Tracing substitutions in a minibinder for a Cannabis sativa protein

The starting design was an 81-residue helical minibinder that rested its second and third helices against a Replication factor A C-terminal domain-containing protein from Cannabis sativa.

Target sequence: MTALQPTEIAKFWIQGKVVIKNLSQSFYYMSCPGCNKGAQKNYNERFLCLCGYESTATPRARIYGQINDDTGSVSVIMFGHEAEQVLGCYATKIIEYSEEEKNKHIENVINELTTKYWILQIYADQEKMKTQRYKNFNVYSIEEAKQEEVPNSSS

Starting binder: NLEKYKKKKGETKKESKKRIKLIIKEADKILEKRGGISSLLKVLEMAKLAKQYGEDGDYLLKELSKLLEKYYKKIKKRRNQ

Co-folded model of the target and the binder:
């Protein structure tokens, strides 16, 4: 049994705009609702997950993106509720779209993102830190910033 | 720019500990002067150096984690409740 260690990477606060550069990503994956691991199954297909959970494969939102501020950018991956906040819809809705409908929706999301500022907690897998292989930070939490709270007023 | 912070072959433990203190001081300066993504990434690049220092690197990681927590708390304090 592995307990959480003091060296586990702490969550880091960042702030900025969400940018989605890869428009051809699916924005979801099929998952086991018990453990959230990917399932190579069709929508609503029953299966027994390796975690022991027997259920139907369920779409779970996933966004590969970036967070930009005035100093730089960082690549992030977000899942589930956090990804749905950015998408403005559930993964079940995305999977129902035609390719054209998905493209239109994503274009609208990207346009809206140009005017939004976000506050996030992100973290990196400790193993990826040690091996210098962290390509994407994981998003622990995300929320849209209040307009009156500019976190870094330049002066 | 991180080359000057890399562990040197054959150095003493005193030399390693001195360099580790310099790394921590520079990280603190970077975070204090300017927050934001660039500063975070630079401090995380400094954290990668810990592997070169063995058990002294554990001290470096611990101190960098404290600095990141310190500056995380500053971000929290600026928010309205």
């Amino acid at each position: 049994m592995t307990a959480l260690q003091p060296t586990e990477i702490a969550k880091f606060w960042i702030q900025g705009k969400v940018v989605i550069k890869n428009l051809s990503q699916s924005f979801y994956y099929m998952s086991c609702p018990g453990c959230n691991k990917g399932a190579q199954k069709n929508y609503n297909e029953r299966f027994l997950c390796l975690c022991g959970y027997e259920s139907t494969a369920t779409p779970r939102a996933r966004i590969y993106g970036q967070i930009n501020d005035d100093t730089g950018s960082v690549s992030v991956i977000m899942f589930g509720h956090e990804a749905e906040q950015v998408l403005g819809c559930y993964a079940t809705k995305i999977i129902e779209y035609s390719e054209e409908e998905k493209n239109k929706h994503i274009e609208n999301v990207i346009n809206e993102l140009t005017t939004k500022y976000w506050i996030l907690q992100i973290y990196a897998d400790q193993e990826k830190m040690k091996t210098q292989r962290y390509k994407n930070f994981n998003v622990y939490s995300i929320e849209e910033a209040k307009q009156e709270e500019v976190p870094n007023s330049s002066s | 720019n991180l080359e000057k912070y890399k562990k040197k072959k054959g150095e003493t433990k005193k030399e390693s500990k001195k360099r580790i203190k310099l790394i921590i001081k520079e990280a603190d300066k970077i975070l204090e002067k300017r927050g934001g993504i660039s500063s975070l990434l630079k401090v995380l690049e400094m954290a990668k150096l810990a592997k070169q220092y063995g058990e002294d690197g554990d001290y470096l990681l611990k101190e960098l984690s404290k600095l990141l927590e310190k500056y995380y708390k500053k971000i929290k304090k600026r928010r309205n409740q």

All structures and binding changes described here were computed, not observed in experiments.

On the binder's second helix, Ile37 nestled among target residues including Ile67 and Val74, while Leu40 met the target's Phe12. The third helix covered the target's Phe12 and Trp13. Each step altered the parent, meaning the best design so far. Substituted residues belong to the binder, and the residues they touch belong to the target.

The first step, L68F, replaced a third-helix leucine that lay against Phe12. Predicted affinity increased greatly, and this became the parent. Phe68 kept that partner, probably benefiting from ring-to-ring packing. The binder also shifted, bringing its Tyr53 to Lys130, its Ser65 to the Lys11 backbone and its Glu69 to Trp13.

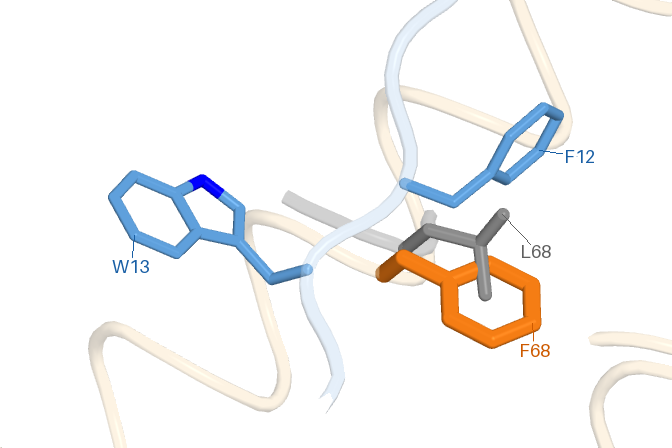
L68F near the target's Phe12 and Trp13, with the old side chain gray, the new one orange and target residues blue. In every panel, a dashed line is a polar contact in that particular model; the text goes by what most predictions agree on, which may be fewer bonds.

L61F changed a third-helix leucine that only grazed Ala10, Phe12, Gln126 and Met129. The modelled interface was about as good as before, so the parent stayed. The ring reached Met129 and Lys130, but that extra contact apparently added little.

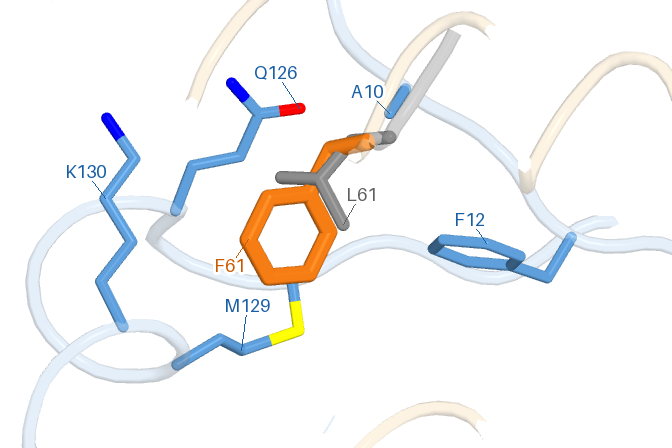
L61F with the target's Phe12, Met129 and Lys130.

Y72Q replaced a third-helix tyrosine resting on Trp13 and Ile119. It was predicted to destabilize the complex severely. Gln72 touched Phe12 and hydrogen-bonded to the Trp13 backbone, but the binder moved and lost the contacts its Tyr53, Ser65 and Glu69 had gained. That rearrangement may have outweighed the new bond.

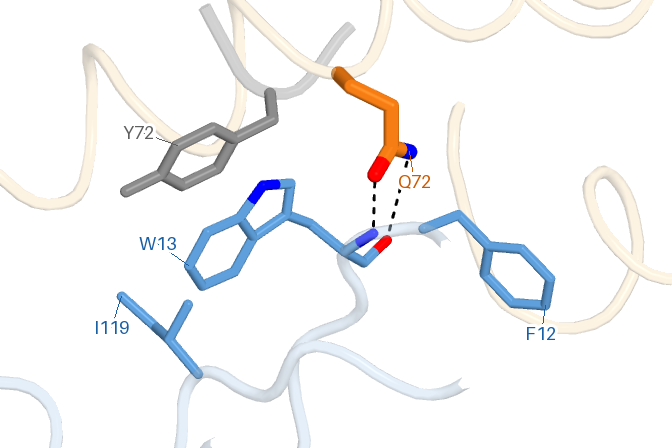
Y72Q beside the target's Phe12, Trp13 and Ile119.

Next, L41M, at a leucine brushing Ser73 and Val74, was paired with L61F, at the leucine loosely facing Met129. Predicted affinity hardly moved, and neither was kept. Met41 reached Val74 and Phe137, and Phe61 again met Met129 and Lys130, so more hydrophobic contact did not automatically help.

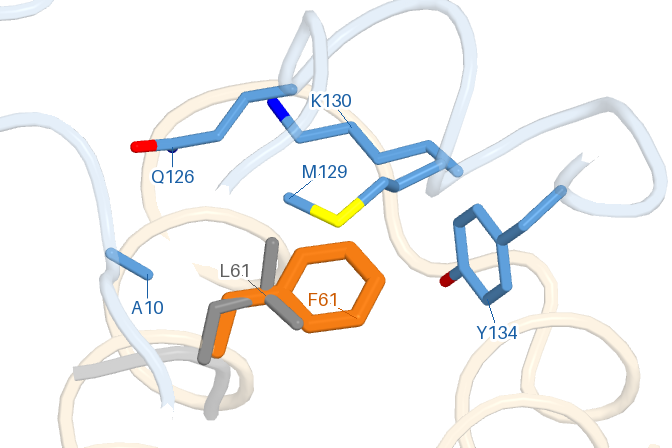
L61F near the target's Gln126, Met129 and Lys130.

N1S changed a terminal residue with no lasting target contact, while S65N replaced the serine that touched Ala10 and bonded to the Lys11 backbone. The pair was predicted to bind much worse. Ser1 stayed free, while Asn65 kept Ala10 but lost the hydrogen bond as the binder shifted. Asparagine may be too long for that spot, though this pair could not separate the causes.

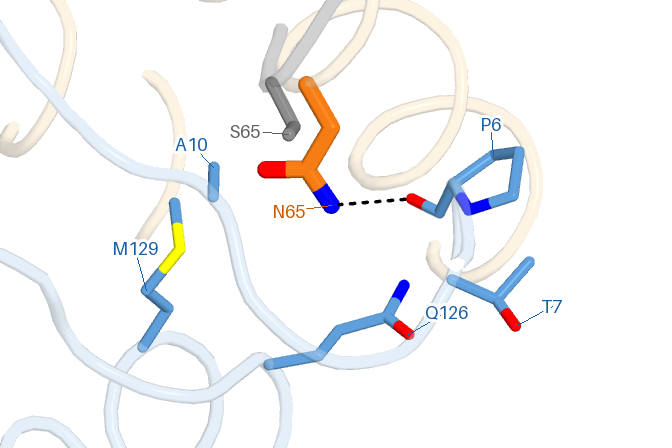
S65N with the target's Pro6, Thr7 and Ala10.

L49V altered a second-helix residue without steady target contact, and L61Y revisited the leucine skimming Met129. The modelled interface improved, and both entered the parent. Val49 remained out of contact, while Tyr61 lay against Met129 and Lys130. A ring with a polar tip plausibly suits those long side chains, but phenylalanine had made the same contacts without benefit, and neither substitution was tested alone.

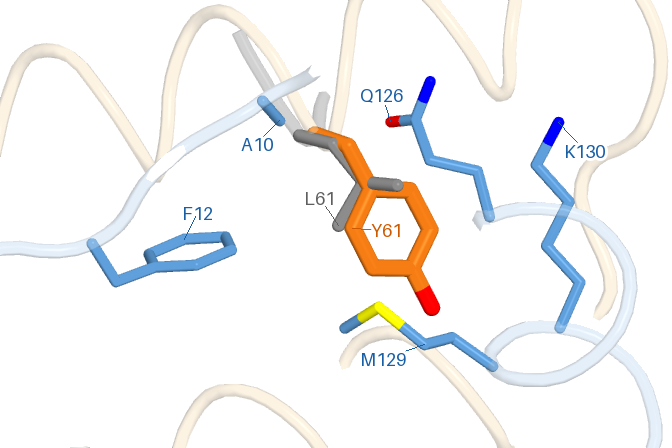
L61Y facing the target's Gln126, Met129 and Lys130.

K48S shortened a second-helix lysine lying on Gln132, and Y61F removed the hydroxyl from the ring on Met129 and Lys130. Predicted binding held level, leaving the parent in place. Ser48 hydrogen-bonded to Gln132 and Phe61 kept both partners, suggesting that the hydroxyl was dispensable in this combination.

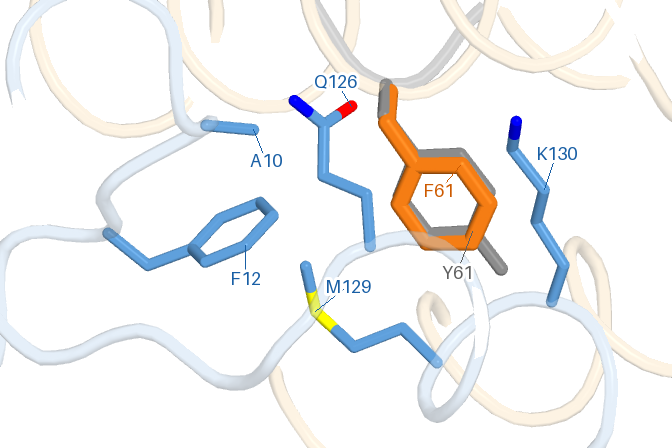
Y61F alongside the target's Met129 and Lys130.

S65N then came alone, again replacing the serine at Ala10 and the Lys11 backbone. The modelled interface deteriorated sharply. Asn65 merely brushed Lys11 and Phe12, and the hydrogen bond vanished. The binder's Asp58 also lost a salt bridge to Lys130, and its Glu69 left Trp13. Serine's short reach probably let it bond while the helix stayed close.

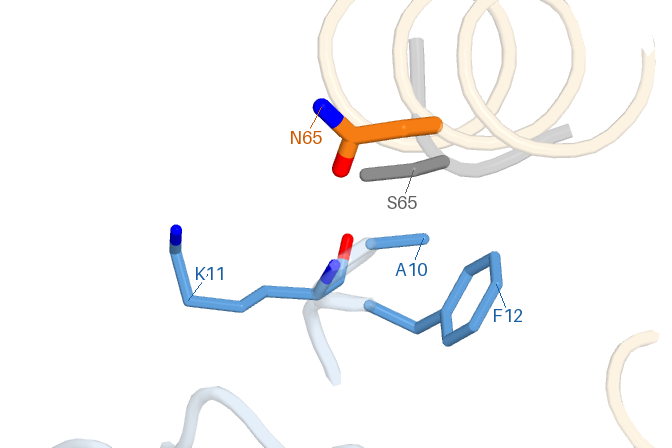
S65N beside the target's Ala10, Lys11 and Phe12.

K62R exchanged a third-helix lysine that scarcely reached Ala10. Predicted affinity was essentially unchanged, and the parent stood. Arg62 only skimmed Leu4, as might be expected of a similar charge at the interface's edge.

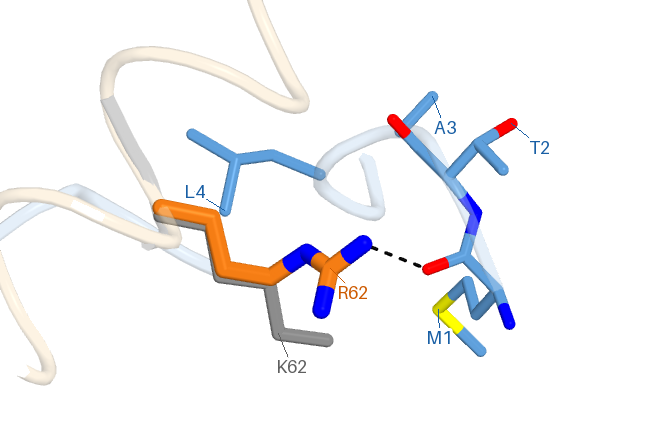
K62R near the target's Thr2, Ala3 and Leu4.

K48D reversed the charge next to Gln132, while Y72R replaced the ring on Trp13 and Ile119. The pair was predicted to bind about as well as the parent and was not retained. Asp48 made only a glancing contact with Met129, and Arg72 stayed on Trp13. A new salt bridge from the binder's Lys76 to Glu149 may have offset the loss of its Asp58 bridge to Lys130.

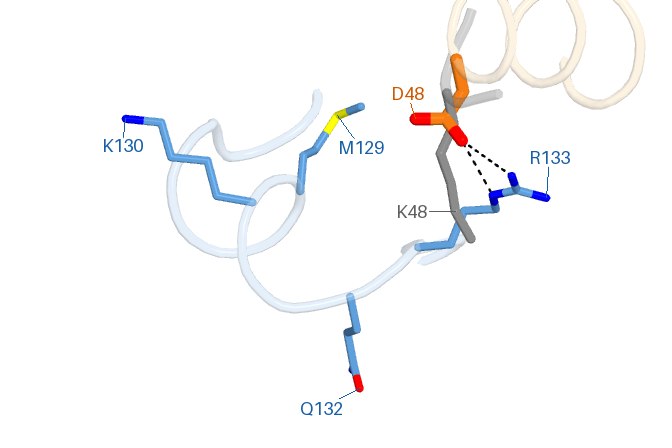
K48D with the target's Met129, Lys130, Gln132 and Arg133.

K48G and Y72A stripped back the same side chains, those touching Gln132 and the Trp13–Ile119 patch, respectively. The predicted stability of the complex barely changed, and the parent remained. Gly48 had only faint contacts, while Ala72 still met Trp13. Neither large side chain seemed essential here, so lost bulk alone cannot readily explain the earlier glutamine result.

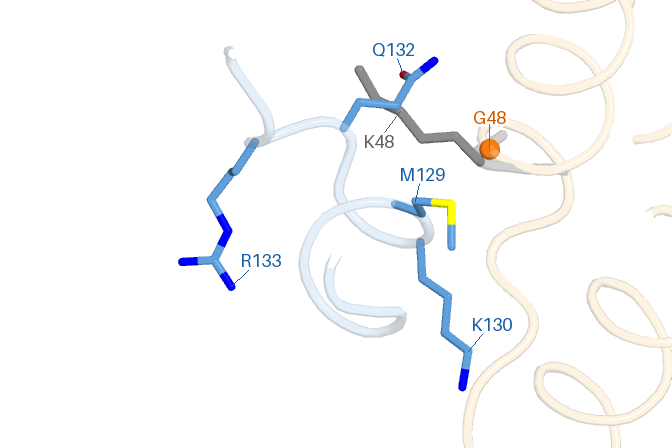
K48G near the target's Met129, Lys130 and Gln132.

I37F enlarged the isoleucine seated among Ile67, Asn68, Asp69, Gly72, Ser73 and Val74, whose backbone bonded to Asp69 and Thr71. Alongside it, F68L restored leucine against Phe12. Predicted affinity decreased steeply, and the binder could no longer be placed reliably. A ring may have overfilled the snug site around position 37, but the pair also undid the favorable first step.

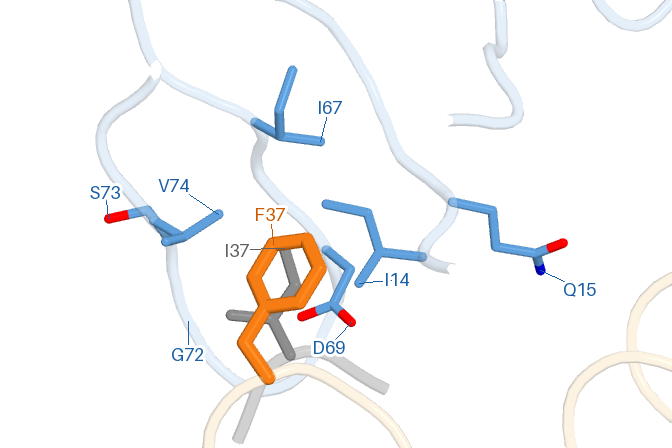
I37F among the target's Ile14, Ile67, Asp69 and Val74.

S38D replaced a second-helix serine that bonded to Thr71 through both backbone and side chain, and F68W enlarged the ring on Phe12. Together they were predicted to destabilize the complex. Asp38 lost the side-chain bond, while Trp68 added packing and a backbone hydrogen bond with Trp13. Either a negative charge near the target's Asp69 and Asp70 or the bulkier ring could have been responsible.

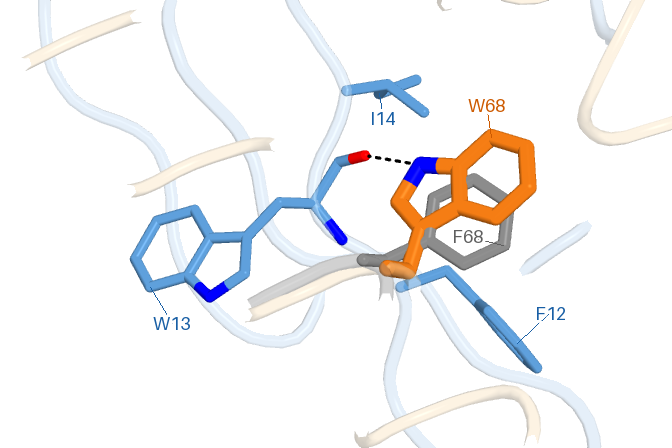
F68W against the target's Phe12, Trp13 and Ile14.

L40I swapped the second-helix leucine on Phe12 for its isomer. The design was predicted to bind far worse. Ile40 still touched Phe12, but the binder shifted, its Tyr61 leaving Met129 and Lys130 and its Asp58 losing the salt bridge. Branching closer to the backbone probably changed how the helix seated.

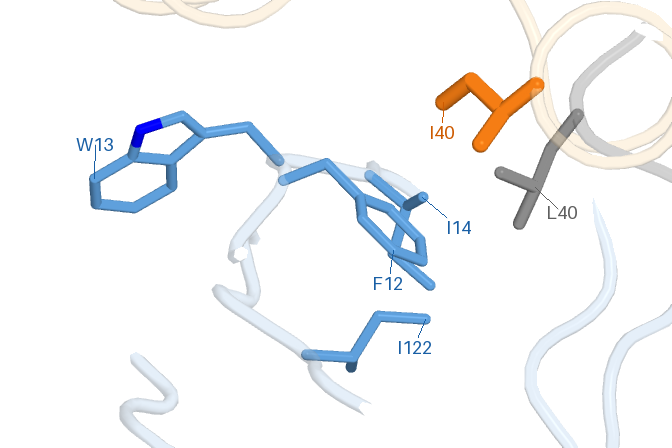
L40I with the target's Phe12, Ile14 and Ile122.

S38A removed the hydroxyl bonded to Thr71, and Y61L returned leucine to the position on Met129 and Lys130. The modelled interface neither improved nor deteriorated appreciably, so the parent was kept. Ala38 retained the backbone bond, Leu61 touched Met129, and the binder's Arg34 formed a salt bridge with Asp70. Barring compensation, neither the serine hydroxyl nor the tyrosine ring appeared crucial.

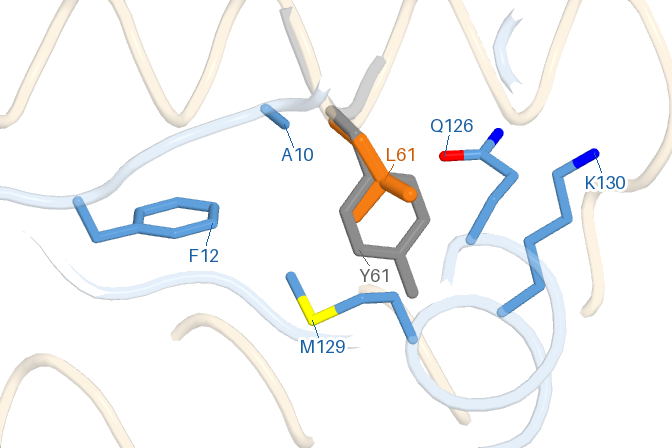
Y61L near the target's Phe12, Met129 and Lys130.

L44I changed a second-helix leucine touching Phe12 and Phe137. Predicted affinity stayed much the same, as did the choice of parent. Ile44 kept Phe12 but lost Phe137, suggesting more latitude in shape than at position 40.

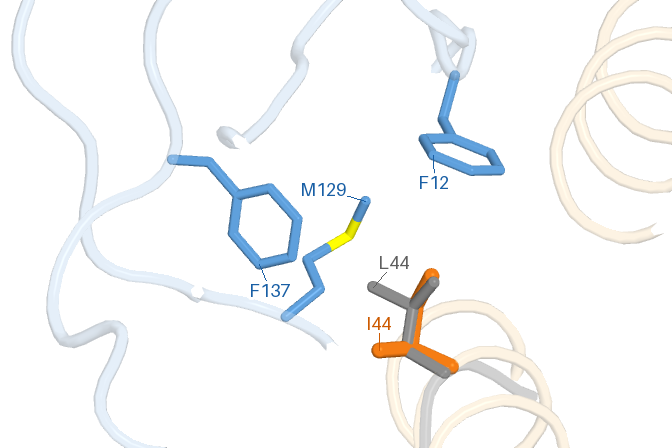
L44I with the target's Phe12, Met129 and Phe137.

S65P replaced the serine bonded to the Lys11 backbone. With it, R79L replaced a third-helix arginine that lay along Glu148, Glu149 and Pro151 and bonded to Gln15 and the Glu149 backbone. The modelled interface deteriorated. Pro65 touched Ala10, Lys11 and Phe12, and Leu79 kept only Glu149. Neither side chain can donate hydrogen bonds, and proline can strain a helix, so both may have contributed.

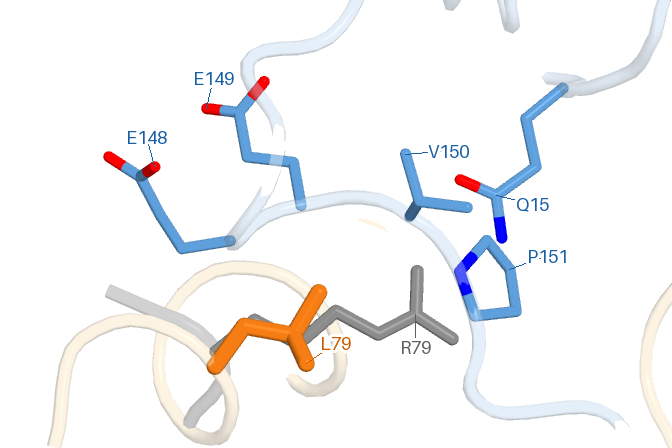
R79L near the target's Gln15, Glu148, Glu149 and Pro151.

R34W changed a loop arginine that grazed Thr71, and L40E put a charge in place of the leucine on Phe12. A large decrease in affinity was predicted. Trp34 found no stable partner. Glu40 still met Phe12, but the binder moved, and its Tyr53, Asp58 and Tyr61 all left Lys130. A carboxylate likely suits that hydrophobic site poorly, although its effect was not isolated.

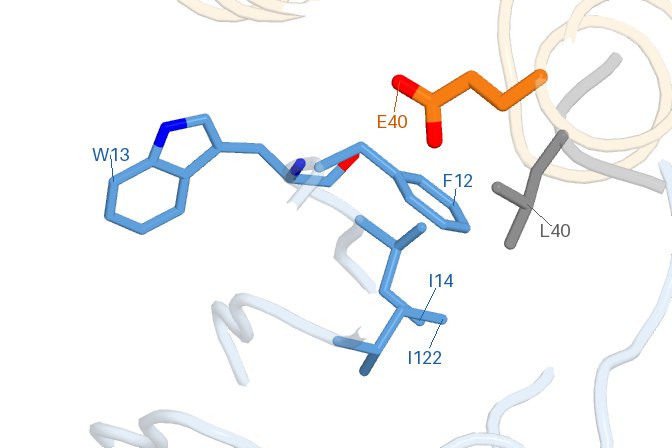
L40E beside the target's Phe12, Ile14 and Ile122.

The best design carried L49V, L61Y and L68F. It was predicted to bind far better than the start, with a confidently modelled interface.

Final binder: NLEKYKKKKGETKKESKKRIKLIIKEADKILEKRGGISSLLKVLEMAKVAKQYGEDGDYLYKELSKLFEKYYKKIKKRRNQ

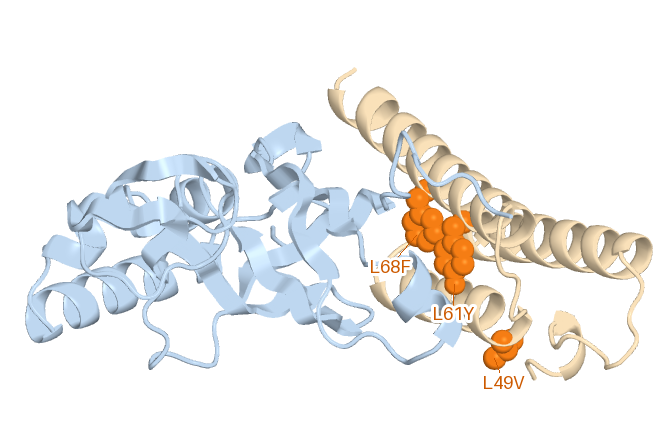
The final complex, with the target pale blue, the binder pale orange and side chains that differ from the start as orange spheres.

For this target, the predictions favor hydrophobic packing around its Phe12, with phenylalanine at binder position 68, leucine specifically at 40, and leucine or isoleucine at 44. They favor a small hydrogen-bond donor, Ser65, at the target's Lys11 backbone. On less isolated evidence, they support keeping the binder's Ile37 in its snug site and its Arg79 by the target's acidic Glu148 and Glu149. The binder's Tyr53, Asp58 and Tyr61 gathered around the target's Lys130, and several large predicted losses disturbed that group, although binder positions 48 and 61 tolerated varied side chains.

The clearest substitutions to avoid are L40I, S65N and Y72Q, even though position 72 accepted alanine or arginine in combinations. Phenylalanine at 37, aspartate at 38, glutamate at 40, proline at 65 and tryptophan at 68 remain suspect from paired changes. Overall, the predictions favor side chains that preserve how both helices sit over those that simply add contact.